# Side-chain swaps in an antibody Fv against an Oceanospirillales cation transporter

The surface covered by the antibody lay near the N-terminus of the target, a cation transporter sequence from Oceanospirillales. It comprised a short helix with neighbouring strands and loops, and it mixed hydrophobic side chains with polar and acidic ones.

Target sequence: MNRLEISALEAMTHIDKVTVHSLERMIYQVTLQLDGTTVMLTDAQGKPARFNHTDQIRELLHNARIEKAVMLLPTTFDEMIGRPALTEKTNCEILLGWK

Starting Fv: VH: QVQLVQSGAEVKKPGSSVKVSCKASGGSFNYLLISWVRQAPGQGLEYLGWIDTRDGTTKYNEKFKGRVTITADKSTSTAYMELSSLRSEDTAVYYCARSYLLRETGYPLNFYWGQGTMVTVSS VL: DVVMTQSPLSLPVTLGQPASISCRSSQSLLHSNGDNLLYWFQQRPGQSPRRLIYKGSNRDSGVPDRFSGSGSGTDFTLKISRVEAEDVGVYYCMQFLNYTFTFGQGTKLEIK

Co-folded model of the target and the binder:
């Protein structure tokens, strides 16, 4: 996975897609699609950046034109019936309506 | 918005040098690949070289090696291209362009071009 | 050195007709990641170049859908499904393999 430090976002004026990955309650990571290339947003140490609220993410991206923004939620199917081998992996994708 | 604004047109004599500036505004200068490309009248685009503003690394087109020098000044968010020993064949519009170089793959992202600088070399 | 060859170099087209521009590289432009490092630029008269297509087939933001790119490896095509007056200009393919930009010779599109 390619990586982009948060500080480099100020060089990005156009973002094809923002994907907010909900890992667990109030823990989010972000991937961006830039000119068809997917990057993980990282801290200065190169580790995936973690956010507690989507407002933090929106503020970081407020000056860039965003074509599409979604949140990926983990499937609840595995949680509902325990941790068996899943026959179907599903993710819920929610439109964030960011400008 | 990110903008690249280049210095004004220049008229030069053969044998002299020209230094064209390219100022980036509306975004960070610290993460850019600044490339220089020229276009002689009625001709196509010709690459000169680039500078990575993160560390000052440069790469030049071998055709121009020894005559072209590309530098950057982070404090003014300005890149420079200097071409020495000018000839009439160097008459062209000189463009700077910016992108973000994704070092892991070598992909240039988010291309923007300056307005161009006409350099005329005449005796 | 990667050599980029465009065809045709001059392309007179009647308004509303399709146009097709070919670009061939001397080396494969296919990155190990599966992306083609091939880009199309449009230069309208008196203007700076503008990117139309990145990675062989992807339209840049604000580029009309009548423009399309196709091809892989060494052979690439830019198509305009229906030429409009604003499409007049010169079209360049470009590659960025080995950190060096190489442009095709350009294709001058004109309305006849």
């Amino acid at each position: 996975m390619n990586r982009l430090e948060i500080s480099a976002l100020e060089a990005m004026t156009h973002i094809d897609k923002v994907t907010v990955h909900s890992l667990e309650r109030m823990i989010y990571q972000v991937t961006l699609q830039l000119d068809g290339t997917t990057v993980m947003l990282t801290d200065a140490q190169g580790k995936p950046a973690r956010f507690n609220h989507t407002d933090q993410i929106r503020e970081l991206l407020h000056n860039a034109r965003i074509e599409k923004a979604v949140m990926l939620l983990p499937t609840t199917f595995d949680e509902m019936i325990g941790r068996p081998a899943l026959t179907e992996k599903t993710n819920c994708e929610i439109l964030l309506g960011w400008k | 918005q990110v903008q690249l604004v280049q210095s004004g047109a220049e008229v030069k004599k053969p044998g002299s040098s020209v230094k064209v500036s390219c100022k980036a505004s509306g975004g960070s200068f610290n993460y850019l690949l600044i490339s220089w490309v020229r276009q002689a009248p009625g001709q196509g685009l010709e690459y000169l070289g680039w500078i990575d503003t993160r560390d000052g690394t440069t790469k030049y087109n071998e055709k121009f090696k020894g005559r072209v020098t590309i530098t950057a000044d982070k404090s003014t968010s300005t890149a420079y291209m200097e071409l020495s020993s000018l000839r009439s064949e160097d008459t062209a519009v000189y463009y700077c362009a910016r992108s973000y170089l994704l070092r892991e793959t070598g992909y240039p992202l988010n291309f923007y071009w300056g307005q161009g600088t006409m350099v005329t070399v005449s005796s | 050195d990667v050599v980029m060859t465009q065809s045709p170099l001059s392309l007179p087209v009647t308004l509303g007709q399709p146009a097709s521009i070919s670009c061939r590289s001397s080396q494969s432009l296919l990155h190990s990641n599966g992306d083609n490092l091939l880009y199309w630029f449009q230069q309208r008269p008196g203007q700076s170049p503008r990117r139309l297509i990145y990675k062989g087939s992807n339209r840049d933001s604000g580029v009309p859908d009548r423009f399309s790119g196709s091809g892989s490896g060494t052979d690439f095509t830019l198509k305009i499904s229906r030429v409009e007056a604003e499409d007049v200009g010169v079209y360049y393919c470009m590659q960025f393999l080995n950190y060096t930009f190489t442009f095709g010779q350009g294709t001058k599109l004109e309305i006849k």

All structures and effects described here were computed from predictions of the complex, and none was measured. Numbering is sequential along each chain and follows no antibody scheme. Binder residues are marked heavy or light.

At the start, heavy Y31 and Y100 lay against the helix around target A8, while CDR-H3 also reached target N2, T13, L34 and V39. The light chain met target H14 and the stretch from target D35 to T37. Each trial was compared with the parent, the best design up to that point.

1. Applied to the starting design, heavy L102->Q was predicted to be severely detrimental to binding. In CDR-H3, the leucine had rested against target N2 and V39. With glutamine, the complex could not be modelled reliably, so no new contacts could be assigned. A polar amide was plausibly a poor substitute for a hydrocarbon side chain on this patch. The parent was kept.

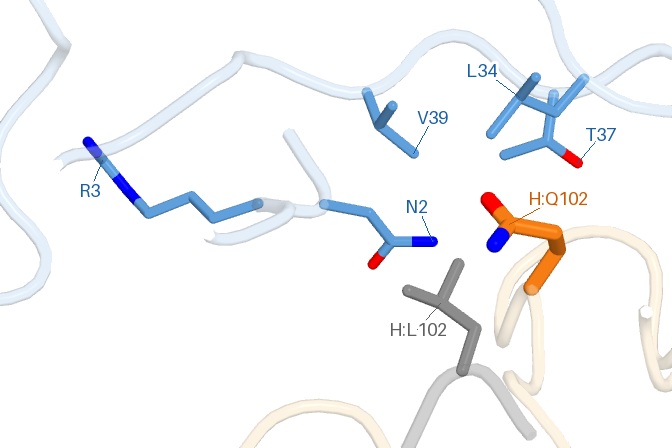
Heavy L102->Q, with the old side chain in gray, the new one in orange, and target N2, R3, L34, T37 and V39 in blue. The close-ups each come from a single predicted structure, whose polar contacts are dashed; the discussion ignores those that don't recur across predictions.

2. Heavy T105->Q with heavy P108->H was a large loss for predicted binding. These CDR-H3 residues had only grazed target N2 and D35, respectively, and the variant had no dependable placement on the target. Such faint contacts did not explain the loss. The loop may have changed shape, but neither swap was tested alone, and both were discarded.

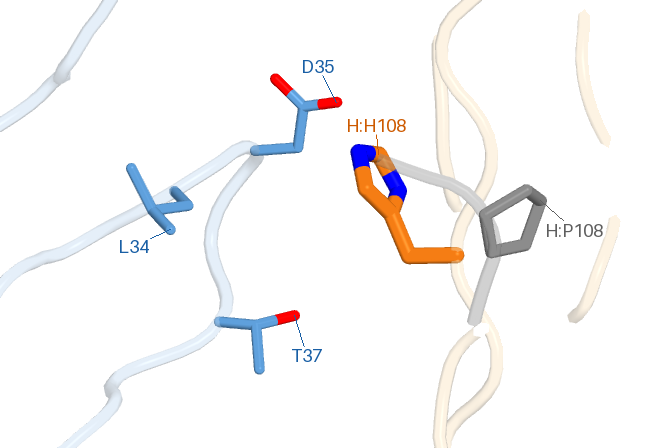
Heavy P108->H, laid onto the parent's pose, near target L34, D35 and T37.

3. According to the prediction, the variant with light Y54->R and light S61->Y bound better than the parent. At framework position 54, arginine preserved the packing against target D35 and added salt bridges to target D16 and D35. In CDR-L2, serine had touched target H14 and hydrogen-bonded to target E67. The larger tyrosine lay across target H14, D16 and E67 and bonded to the side chain and backbone of that aspartate. Either swap could have suited this acidic patch, and both entered the new parent.

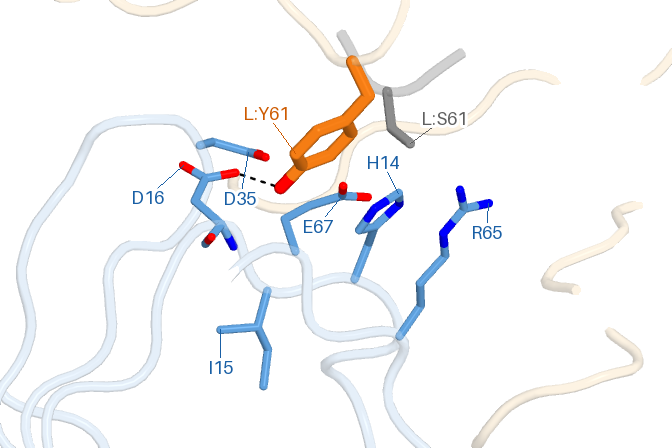
Light S61->Y among target H14, D16, D35 and E67.

4. Light Y61->N was evaluated next, and the result was a looser predicted binder than the parent. Asparagine still hydrogen-bonded to target D16 but gave up the ring's packing and its bond to the backbone. Nearby, light R54 lost its salt bridges. A small polar group was apparently insufficient here, and tyrosine stayed.

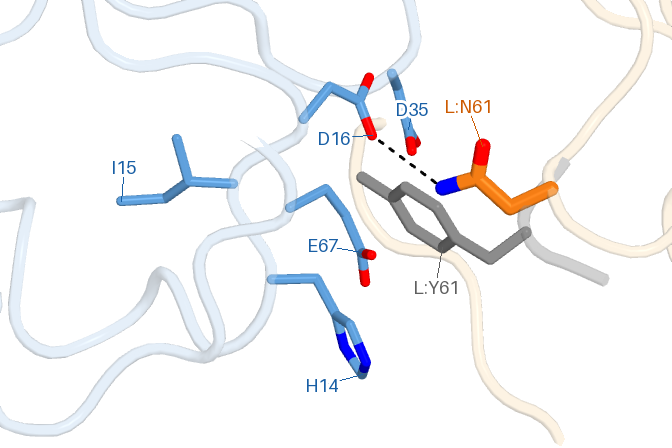
Light Y61->N beside target H14, D16, D35 and E67.

5. In this binder, heavy N110->T was predicted to be detrimental to binding. The CDR-H3 asparagine had hydrogen-bonded to the backbone of target T13 and H14. Threonine retained only the bond from its own backbone to target D35, probably because its short, branched side chain could not reach the target's main chain. The swap was dropped.

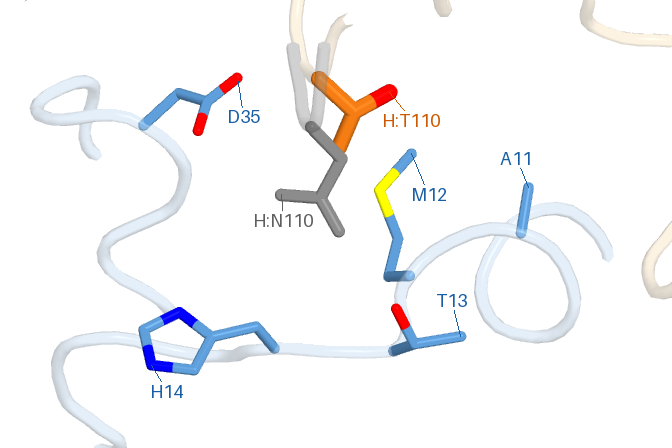
Heavy N110->T near target M12, T13, H14 and D35.

6. Heavy L32->Y together with heavy Y100->W was a major loss for computed binding. Heavy L32 in CDR-H1 had merely brushed target A11, whereas heavy Y100 in CDR-H3 had nestled against target L4, A8 and M12. No trustworthy complex emerged for the variant. Both swaps added bulk near the helix, making crowding a reasonable inference, although their effects could not be separated. The parent stood.

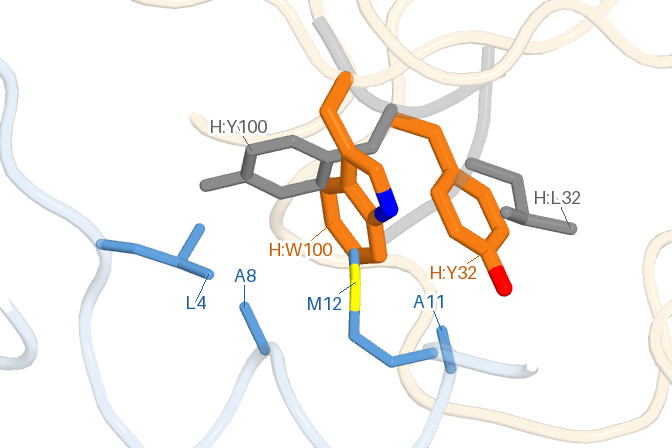
Heavy Y100->W and L32->Y with target L4, A8, A11 and M12.

7. As modelled, the heavy Y107->N variant bound much as the parent did. This CDR-H3 position traded a glancing contact with target T37 for a hydrogen bond to it, and heavy L109 gained packing against target D35. A new hydrogen bond often only replaces one made with water, which may explain the lack of benefit. The swap was not adopted.

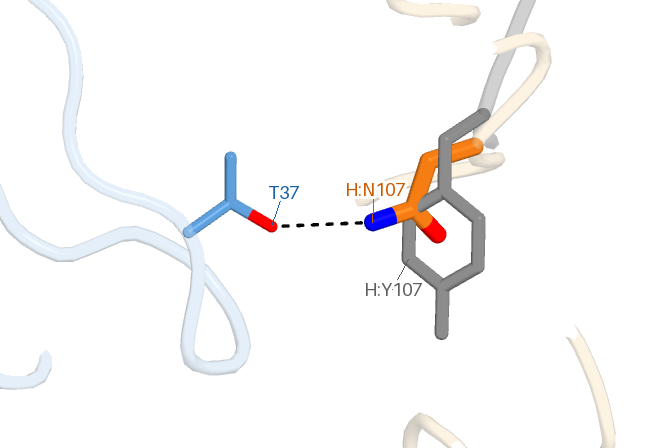
Heavy Y107->N beside target T37.

8. The next swap was light Y61->M, and the resulting Fv was expected to bind more loosely than the parent. Methionine still lay against target H14 and E67 but lost the packing and hydrogen bonds with target D16. Light R54 also lost its salt bridge to target D35. Read with trial 4, this suggested that the position needed both a broad surface and a hydrogen-bonding group. Tyrosine, which offered both, was retained.

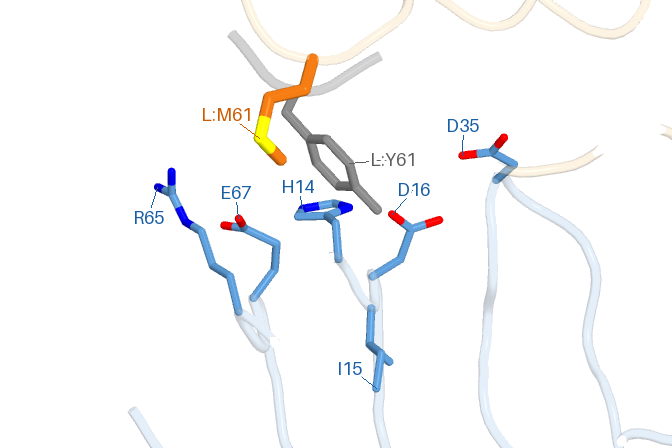
Light Y61->M among target H14, D16, D35 and E67.

9. Applied to the parent, heavy N110->Q was predicted to be beneficial for binding. Glutamine preserved the hydrogen bonds to the backbone of target T13 and H14, as well as its own backbone bond to target D35. It also bonded to the side chains of target T13 and D35 and packed against target M12. The extra methylene seemingly let the amide bridge these neighbouring loops more fully. This variant became the parent.

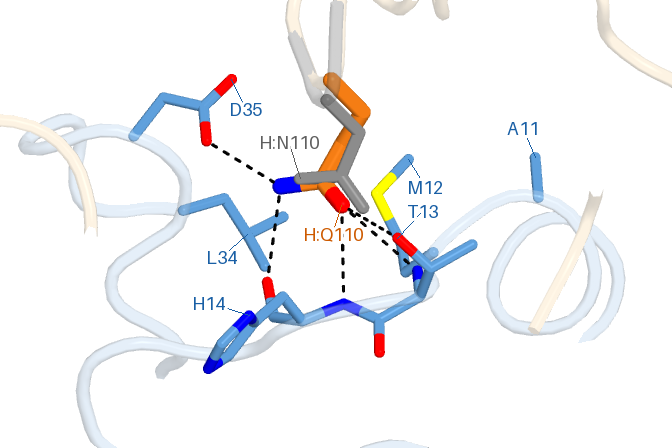
Heavy N110->Q with target M12, T13, H14, L34 and D35.

10. Heavy E104->Q combined with heavy Q110->A was a steep loss for predicted binding. In CDR-H3, heavy E104 had touched target N2 and held target R3 through a salt bridge and a hydrogen bond to its backbone. The first swap removed that charge, and the second removed the amide gained in the previous trial. The variant could not be placed with confidence, and either change might have been responsible. Neither was kept.

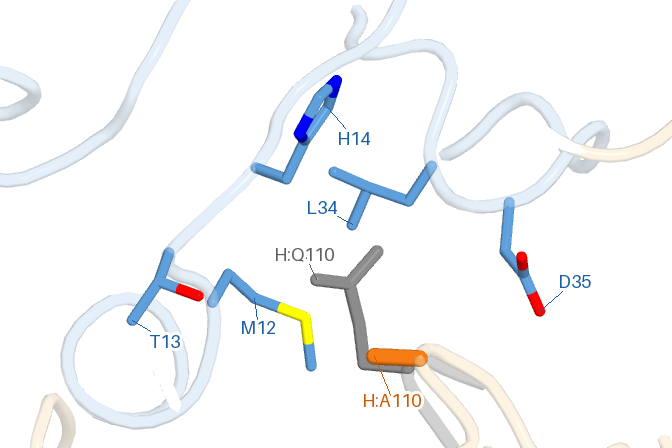
Heavy Q110->A near target M12, T13, H14, L34 and D35.

11. According to the prediction, the variant with heavy S28->R and heavy Y100->V bound worse than the parent. In CDR-H1, arginine kept serine's contact with target E10 and added a salt bridge to it. Valine, however, reached only target M12, giving up target L4 and A8, and heavy E104 lost some of its contacts. The lost hydrophobic packing may have outweighed the new charge pair, though the swaps were not tested separately. The parent was unchanged.

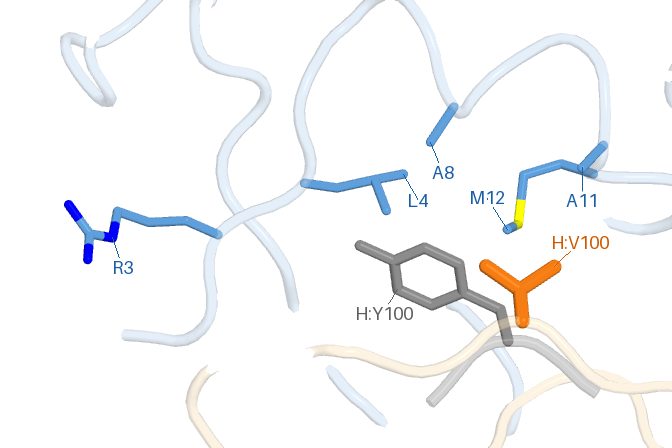
Heavy Y100->V facing target L4, A8, A11 and M12.

12. Light Y39->H and light N58->Y were evaluated together and gave a looser predicted binder than the parent. Light Y39 in CDR-L1 had skimmed target D35, and light N58 in CDR-L2 had skimmed target D35 and G36. Neither replacement made a lasting contact. The cost was perhaps indirect: light R54 lost its salt bridge to target D35, light Y61 lost part of its hold, and acidic light D60 came close to the same aspartate. The pair was set aside.

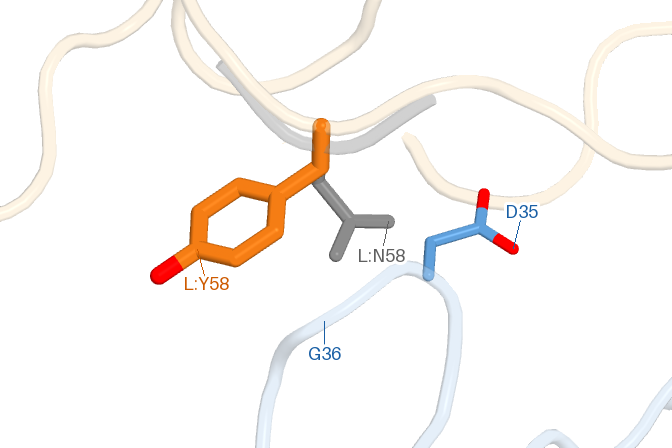
Light N58->Y near target D35 and G36.

13. Applied together, heavy Y112->I and light R54->Q were predicted to be roughly neutral for binding. At the end of CDR-H3, isoleucine gave up tyrosine's hydrogen bond to target T13. Glutamine stayed against target D35 but lacked arginine's salt bridges to target D16 and D35. These interactions therefore appeared dispensable, unless the swaps had offsetting effects. The parent was retained.

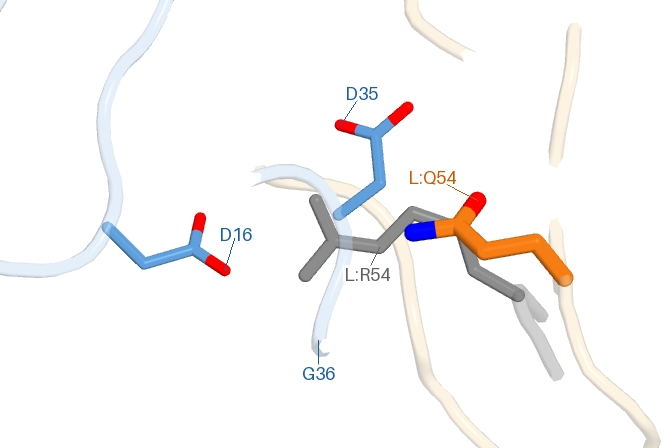
Light R54->Q beside target D16, D35 and G36.

14. Heavy S28->G with heavy P108->L was a gain for predicted binding. Serine had packed against target E10, whereas glycine only brushed target E10 and A11. Leucine made marginal contact with target D35, where proline had made none consistently. Elsewhere, heavy Y107 settled against target T37 and light R54 bonded to the backbone of target D35, but heavy Y31 and E104 lost contacts and light D60 approached target D35. These mixed changes offered no clear explanation, although altered loop flexibility was a possibility. Both swaps were carried forward.

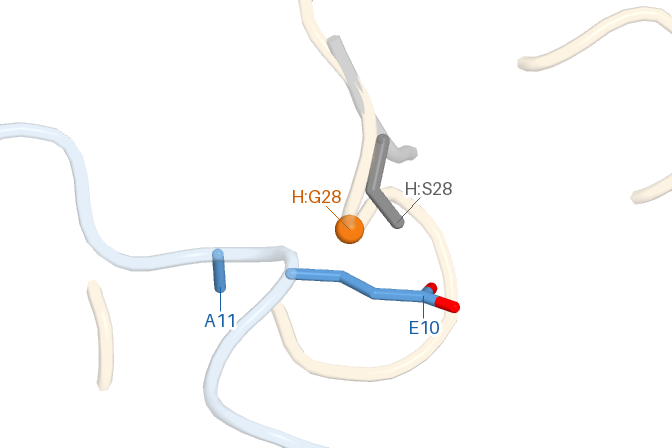
Heavy S28->G near target E10 and A11.

15. In the prediction, the heavy G26->Q variant bound about as well as the parent. This CDR-H1 glycine had scarcely reached target E10, and glutamine found no steady partner. The position probably lay too far out on the rim for the added side chain to matter, and glycine stayed.

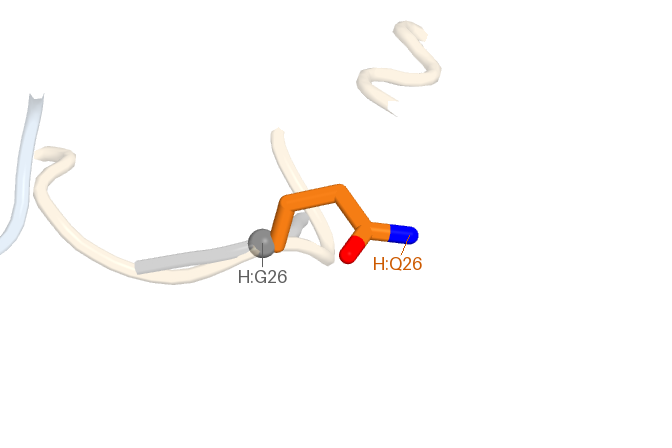
Heavy G26->Q, with no target residue close enough to be drawn.

16. Heavy Y31->T was evaluated, and the result was predicted to be about as tight a binder as the parent. The CDR-H1 tyrosine had hydrogen-bonded to target S7 and rested on target S7 and A8. Threonine kept only the contact with target A8, suggesting that the interactions with the serine contributed little. The swap was not taken up.

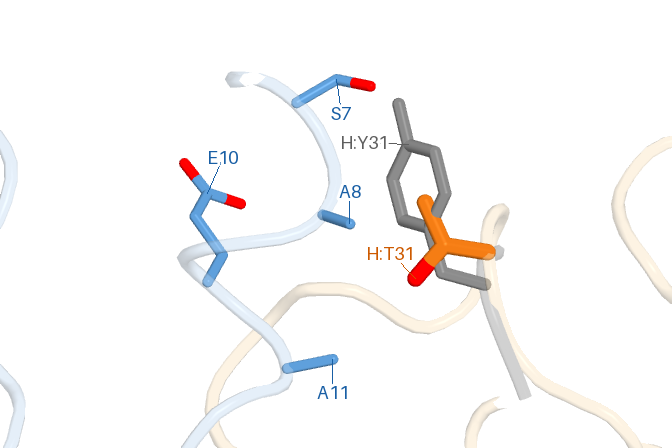
Heavy Y31->T with target S7, A8, E10 and A11.

The best design overall came from trial 14 and carried heavy S28->G, P108->L and N110->Q with light Y54->R and S61->Y. It was predicted to bind far better than the starting Fv, and its interface was modelled with confidence.

Final Fv: VH: QVQLVQSGAEVKKPGSSVKVSCKASGGGFNYLLISWVRQAPGQGLEYLGWIDTRDGTTKYNEKFKGRVTITADKSTSTAYMELSSLRSEDTAVYYCARSYLLRETGYLLQFYWGQGTMVTVSS VL: DVVMTQSPLSLPVTLGQPASISCRSSQSLLHSNGDNLLYWFQQRPGQSPRRLIRKGSNRDYGVPDRFSGSGSGTDFTLKISRVEAEDVGVYYCMQFLNYTFTFGQGTKLEIK

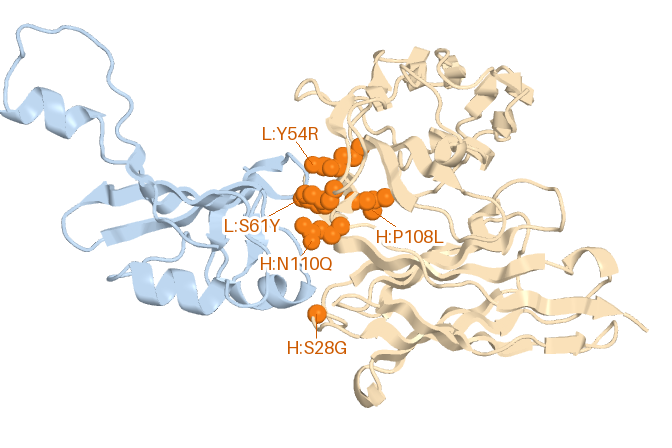
The whole final complex, with the target in pale blue, the binder in pale orange and the side chains that differ from the start as orange spheres.

Against this target, the predictions favored side chains that combined packing with hydrogen bonding. Heavy position 110 did best with glutamine, whose amide linked target T13 and H14 to target D35. Light position 61 did best with tyrosine, which in the final model lay across target H14, D16 and D35 and bonded to the aspartates. The predictions also favored a hydrophobic leucine at heavy 102, beside target V39. On the weaker evidence of paired swaps, they supported tyrosine at heavy 100, over target L4, A8 and M12, and glycine at heavy 28 together with leucine at heavy 108.

Heavy positions 26, 31 and 107 tolerated the swaps tried, as did heavy 112 and light 54 in combination, so a modelled hydrogen bond or salt bridge was not in itself a sign of importance. The changes to avoid, as far as the predictions went, were a polar amide at heavy 102, a short side chain at heavy 110, a residue at light 61 that offered only packing or only hydrogen bonding, and, less certainly, a larger or much smaller residue at heavy 100.